The binder covered a patch of a phage protein where helices meet a β-strand. One helix presented a row of glutamates beside a lysine, the strand offered hydrophobic side chains and exposed backbone, and further helical residues and a loop tryptophan completed the surface.

The target sequence was: MTNFYALFKFKRTGTNFICTHVCYDKEQCEIMGETHERKWTDREFVQVIEARSYKHAEEIAIKNGWISPRKIDM

The starting binder was a nanobody of 122 residues: QVQLQESGGGLVQAGGSLRLSCAASGTRFSFKRSGWYRQAPGKEREFVATIEKGGITNYADSVKGRFTISRDNAKNTVYLQMNSLKPEDTAVYYCAVVEVIYTETPTETTYWGQGTQVTVSS

This is the structural model for those sequences.
Amino acid sequence: MTNFYALFKFKRTGTNFICTHVCYDKEQCEIMGETHERKWTDREFVQVIEARSYKHAEEIAIKNGWISPRKIDM
Amino acid sequence: QVQLQESGGGLVQAGGSLRLSCAASGTRFSFKRSGWYRQAPGKEREFVATIEKGGITNYADSVKGRFTISRDNAKNTVYLQMNSLKPEDTAVYYCAVVEVIYTETPTETTYWGQGTQVTVSS
Repeated sequence: MTNFYALFKFKRTGTNFICTHVCYDKEQCEIMGETHERKWTDREFVQVIEARSYKHAEEIAIKNGWISPRKIDM
Repeated sequence: QVQLQESGGGLVQAGGSLRLSCAASGTRFSFKRSGWYRQAPGKEREFVATIEKGGITNYADSVKGRFTISRDNAKNTVYLQMNSLKPEDTAVYYCAVVEVIYTETPTETTYWGQGTQVTVSS
């Protein structure tokens, strides 16, 4: 069973983050990302990550260099 | 399930215009590379135009100045405006979108439409 998580980028800093909202359909996650980008002008939608959980999505993103480990980001 | 549906093809006189449309379901065109390719009888499928995530466009030399690719994210549709058509433009035109699957082993998959026939008579 797999879920979908949206990755966003803060425009000012270029820092990526994963939205905690879980989606069960890839296209719905993409629509949510498009909608979020339109509503919140401080960020842009980057991509959808397919993962078993939020923590798994974080692991995938760190492995691929899309986000930094949380302690380093502070 | 990703599906692409082309429309707008047909028979047109040389010098005429056509506008092709590609509507998607199961995926969103925004933030993805998409484009148009064509295949004439007895030839390999060839690149026509692409539009990138950020809106940058690229064209084959044979169509520059005559064809325009565009994307309407609200309608989830990609277009190809074809002006000053020539008999050499006769082909089946295919829409494509590049989908990247972002999981532990990211992979790239290209989805294709069924094609729409464009025939340009002299």

All structures and binding outcomes here were predicted by computation, and none was measured. Residues are numbered sequentially along each chain, not by an antibody scheme.

Two binder loops formed the starting interface. CDR1 lay against the target's acidic helix (E27, E30, E34) and reached its F45, while CDR3 ran from target K26 along the strand to H56, I60, N64 and W66. Each trial changed the parent, meaning the best binder so far.

In trial 1, R28S+Y102L resulted in a loss of predicted affinity. In the parent, R28 of CDR1 had lain along the target's acidic helix and formed a salt bridge with its E34, while Y102 of CDR3 had rested against target Q47, V48 and W66. The variant lacked both the charge and the ring and could not be placed reliably, so either loss might have been responsible.

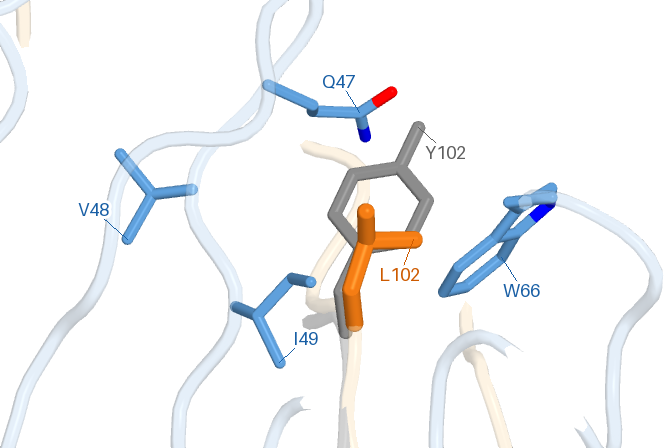
Y102L is shown with the old side chain in gray, the new one in orange, and target Q47, V48, I49 and W66 in blue. Only one of the repeated predictions is pictured each time, with dashes for its possible hydrogen bonds; a bond that most other predictions lack is treated as absent in the text.

In trial 2, G26Y+F31I yielded a binder expected to grip less firmly than the parent. In CDR1, G26 had made a backbone hydrogen bond to target E27, and F31 had touched target E30 and F45. Replacing glycine restricts a backbone and isoleucine branches close to it, so the loop may have been distorted, although no dependable structure showed this.

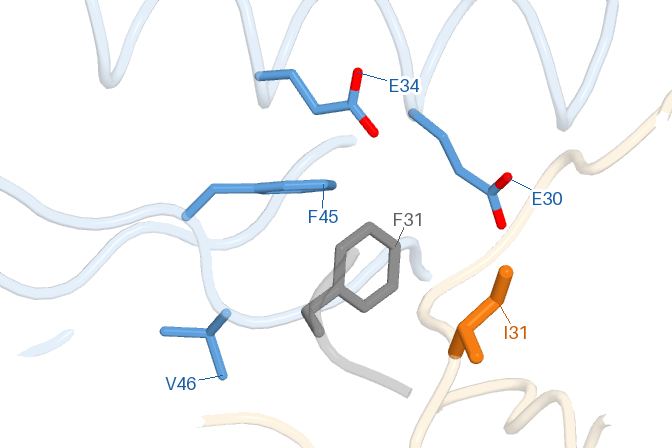
F31I is overlaid on the parent's pose beside target E30, F45 and V46.

For the F31L variant of trial 3, predicted affinity rose. Leucine kept the contact with target F45 and exchanged E30 for V46, while binder T103 settled against target E50. A smaller, flexible hydrophobic side chain probably fitted the nonpolar strand residues better than the ring had. This variant became the parent.

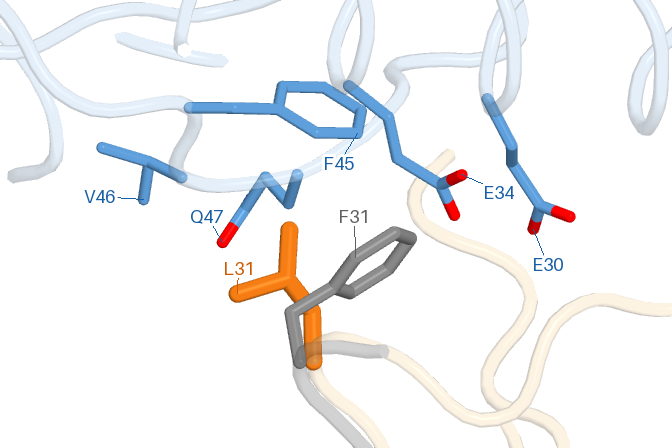
F31L is shown near target E30, F45 and V46.

Trial 4 evaluated R28T+L31V, which greatly hurt computed binding. Both changes put short, β-branched side chains into CDR1. No trustworthy pose emerged, but threonine could not replace the arginine's salt bridge to target E34, and valine may have fallen short of target F45 and V46.

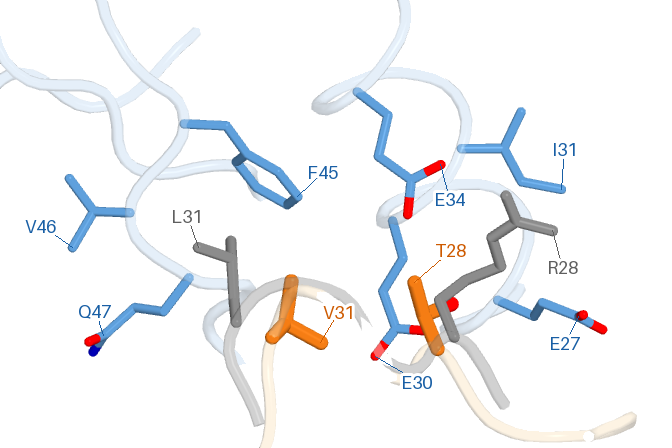
R28T+L31V is overlaid on the parent's pose near target E30, E34 and F45.

The binder with T27Y+R28K+K53L+Y102H, in trial 5, was a far weaker predicted hit than the parent. Binder T27 had only grazed the acidic helix, whereas K53 of CDR2 had hydrogen-bonded to the backbone of target V46, which a leucine side chain cannot do. Lysine retained the charge at position 28 but lacked arginine's broad, flat end group. With the Y102 ring also altered and the pose uncertain, the causes could not be separated.

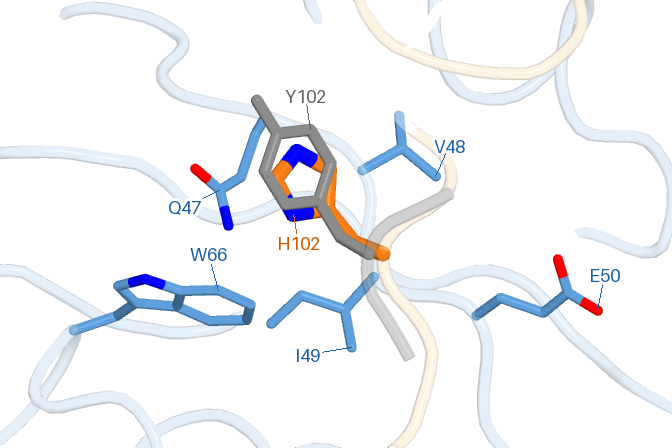
Y102H is overlaid on the parent's pose beside target Q47, E50 and W66.

With R28Y+I101S+Y102Q+E104I applied in trial 6, modelled binding was sharply reduced, and the binder's position was unresolved. Binder I101 had made little contact, but E104 had hydrogen-bonded to target H56 and leaned on target I60. Isoleucine removed that hydrogen-bonding group just as the charge at position 28 and the ring at 102 were lost.

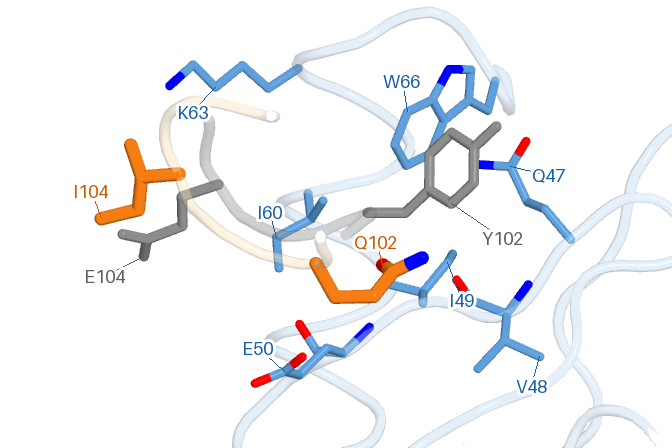
E104I+Y102Q is overlaid on the parent's pose near target Q47, I60 and W66.

As a result of K32E+Y102F+T103E+P106L in trial 7, much predicted affinity was lost. Binder K32 had formed a salt bridge with target E30, and binder T103 had sat against target E50, so both new glutamates would have faced like charges. Repulsion was a plausible cause, but no firm pose confirmed it, and the other changes altered residues that had touched target W66.

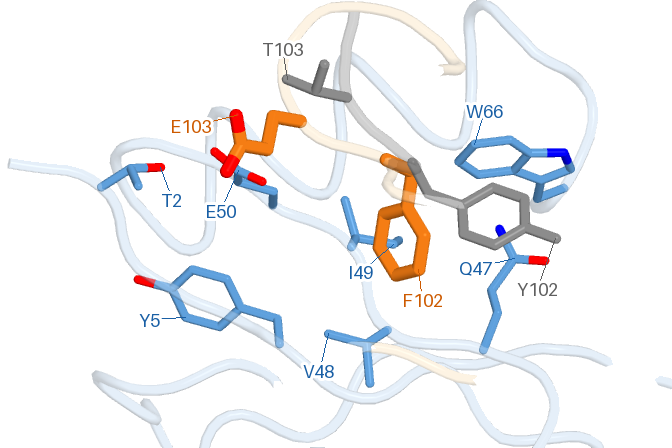
Y102F+T103E is overlaid on the parent's pose beside target Q47, E50 and W66.

In trial 8, T103Q+P106F gave a binder predicted to hold the target far less firmly. Binder T103 had hydrogen-bonded to the backbone of target E50, and P106 had nestled against target N64 and W66. The complex was poorly defined, perhaps because larger side chains crowded the site or because CDR3 had lost the stiffness of proline.

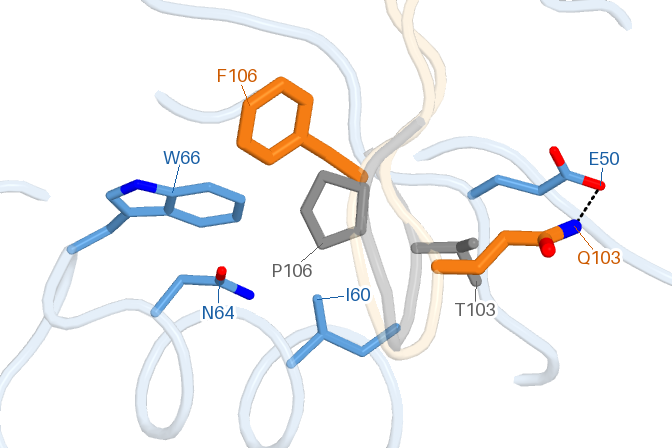
T103Q+P106F is shown with target E50, I60, N64 and W66.

For Y102T, in trial 9, computed affinity fell steeply and no reliable pose remained. The tyrosine had covered target Q47 and W66 while its backbone hydrogen-bonded to that of target E50. This single change showed that the side chain at 102 mattered in itself. Threonine has the same backbone groups, so the ring probably supplied packing that held the backbone pairing in place.

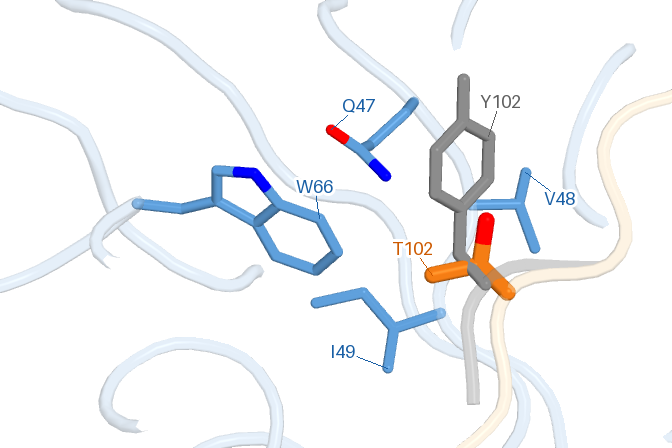
Y102T is shown with target Q47, V48, I49 and W66.

Trial 10 tested S30D+L31P+I101V+Y102W, which severely impaired predicted binding. Binder S30 had hydrogen-bonded to target E34, which aspartate would tend to repel. Proline could also have bent CDR1, and tryptophan could have crowded the tyrosine's site, but the structure was too uncertain to decide among these explanations.

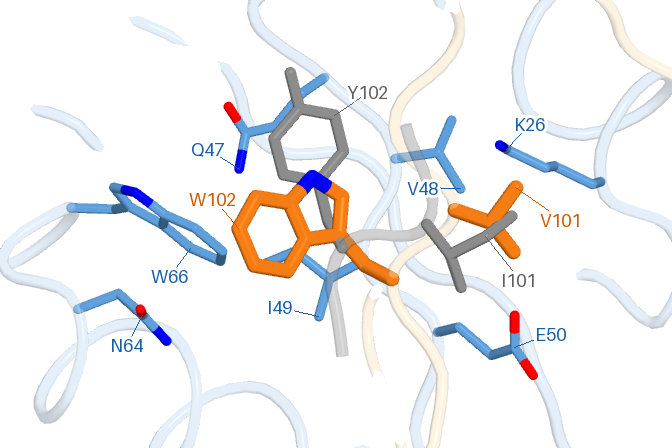
Y102W+I101V is overlaid on the parent's pose near target K26, E50 and W66.

In trial 11, the binder carrying G26E+L31Y+K32H+T103K was modelled as a much weaker hit, with no settled position. Histidine is mostly neutral and would probably have forfeited the salt bridge to target E30, while the new glutamate added negative charge near target E27. Positions 31 and 103 also brought more bulk to the target's strand.

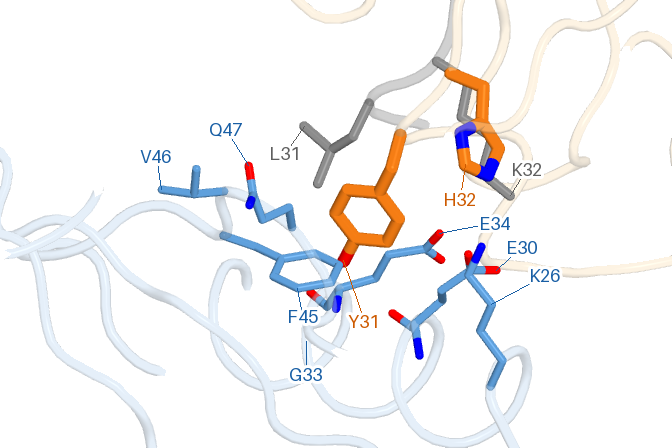
L31Y+K32H is overlaid on the parent's pose beside target K26, E30 and F45.

With R28Q+S30N+L31V+Y102W in trial 12, binding was expected to be greatly reduced. Binder R28 and S30 had both engaged target E34. Their amide replacements could still form hydrogen bonds but offered no positive charge. The variant had no convincing pose, and the changes facing target F45 and W66 might equally have contributed.

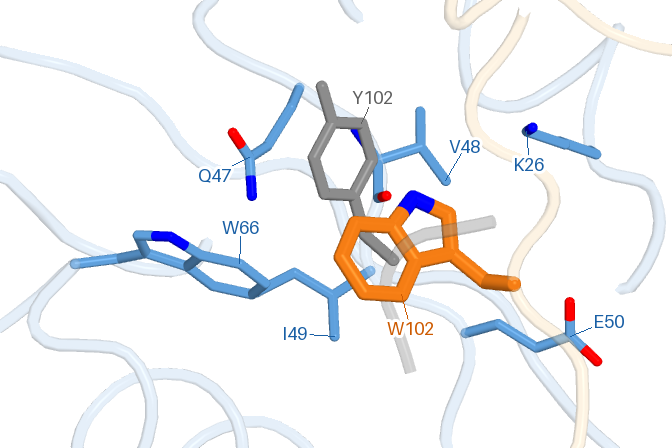
Y102W is overlaid on the parent's pose beside target Q47, V48 and W66.

In trial 13, R28S+V100W brought a large loss of predicted affinity and left the placement in doubt. Binder V100 had used its backbone to hydrogen-bond to target K26. Tryptophan could in principle keep that bond, though its bulk may have displaced CDR3, and serine was too short to span the helix as arginine had.

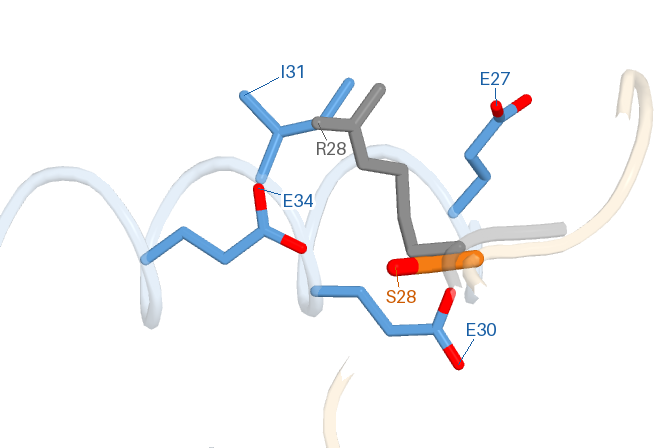
R28S is overlaid on the parent's pose against target E27, E30, I31 and E34.

In trial 14, R28M+P106A produced a binder with a much looser computed grip and no clear pose. Methionine preserved a long side chain for the target's helix but could not form a salt bridge with its E34. This was consistent with a need for charge, although alanine also removed the proline ring beside target N64 and W66.

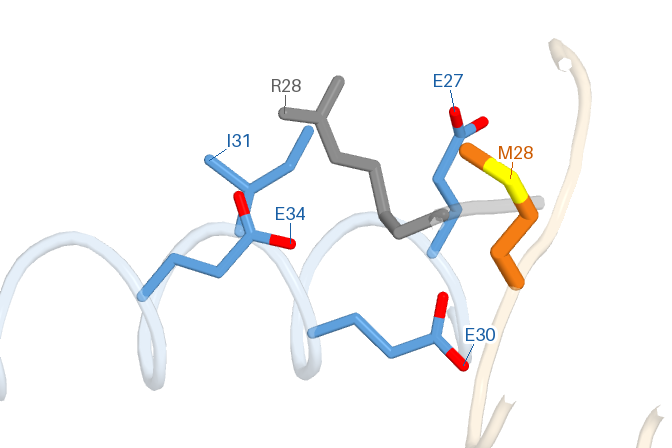
R28M is overlaid on the parent's pose against target E27, E30, I31 and E34.

For F29I+V100I+I101H+T103S, in trial 15, predicted affinity rose greatly. Where binder I101 had only brushed target K26 and E50, histidine lay against E50 and hydrogen-bonded to it. Position 29 made no steady contact before or after, I100 kept the backbone bond to target K26, and S103 gave up threonine's hydrogen bond and close contact with target E50.

Elsewhere, binder E99 gained packing against target K26, and binder K32 no longer sat near that like charge. Binder L31 lost its contact with target V46, and binder E104 its hydrogen bond to target H56. A polar partner for E50 was a plausible source of the gain, but no variant isolated it. All four changes passed into the new parent.

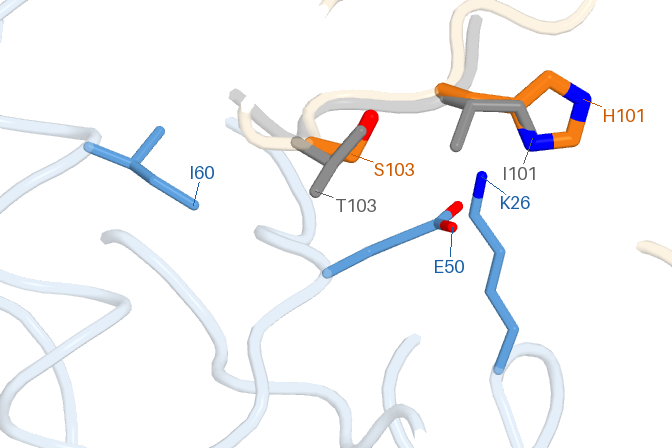
T103S+I101H is shown with target K26, E50 and I60.

Trial 16 evaluated R28Y+L31V+H101P+S103R, which hurt modelled binding badly. Proline could not reproduce histidine's hydrogen bond to target E50, nor tyrosine the salt bridge to target E34. Valine also shortened the side chain facing target F45. Any attraction between the new arginine and target E50 apparently failed to compensate, and the binder could not be placed with confidence.

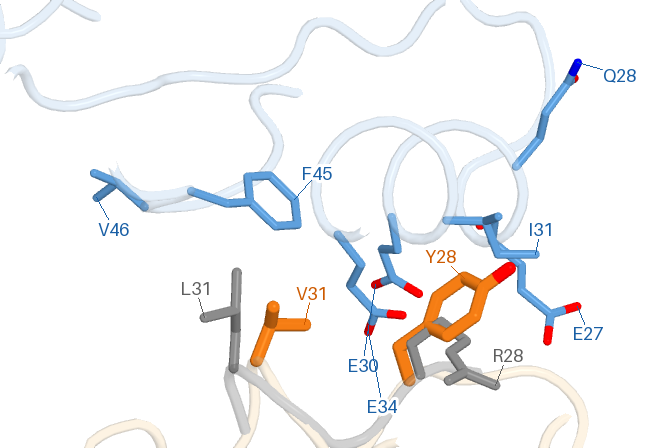
R28Y+L31V is overlaid on the parent's pose near target E30, E34 and F45.

With I100T+S103T applied in trial 17, predicted binding was enhanced. Binder T100 kept the backbone bond to target K26, as valine and isoleucine had, and the restored T103 again pressed against target E50. Binder Y102 regained contact with target V48, P106 packed against target W66, and E104 gained a backbone hydrogen bond to target N64. Together the changes appeared to seat CDR3 more closely, and both were kept.

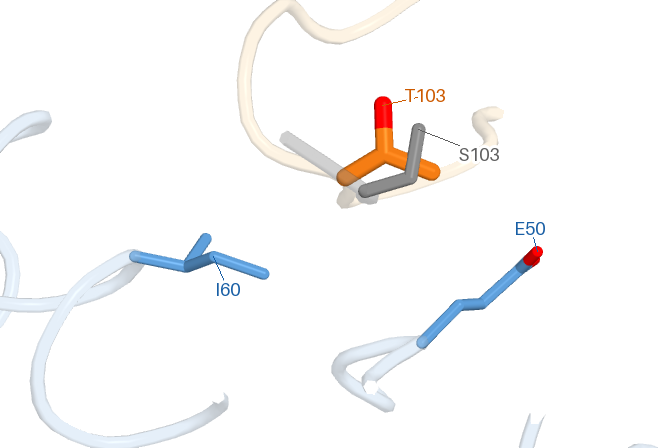
S103T is shown with target E50 and I60.

The design from trial 17 was the best overall, with a confidently modelled interface and far better predicted binding than the start. It carried F29I+F31L+V100T+I101H, position 103 having returned to threonine.

Its sequence was: QVQLQESGGGLVQAGGSLRLSCAASGTRISLKRSGWYRQAPGKEREFVATIEKGGITNYADSVKGRFTISRDNAKNTVYLQMNSLKPEDTAVYYCAVVETHYTETPTETTYWGQGTQVTVSS

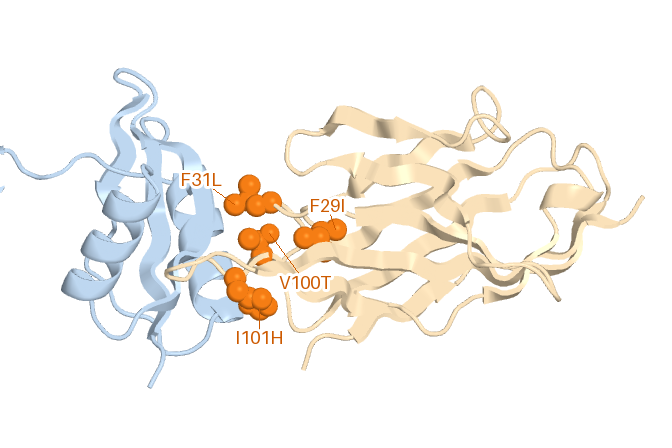
The final complex is shown with the target in pale blue, the binder in pale orange, and side chains that differ from the start as orange spheres.

At the target's acidic helix, the predictions favored positive charge and hydrogen-bond donors from CDR1: R28 lying along the helix and paired with target E34, S30 bonded to the same glutamate, and K32 paired with target E30. Every variant lacking R28 fared worse, although each also carried other changes. At binder position 31, beside target F45, leucine was favored over phenylalanine.

In CDR3, the predictions favored tyrosine at 102, covering target Q47, V48 and W66, flanked by a hydrogen-bonding histidine at 101 and a small hydroxyl side chain at 103, both facing target E50. Binder E99 and the backbone at 100 held target K26, E104 met target H56, I60 and N64, and P106 rested on target W66. The clearest change to avoid was exchanging the ring at 102 for a small side chain. Combined changes also argued, less directly, against adding acids near the target's glutamates, placing long side chains at 103 and replacing the proline at 106.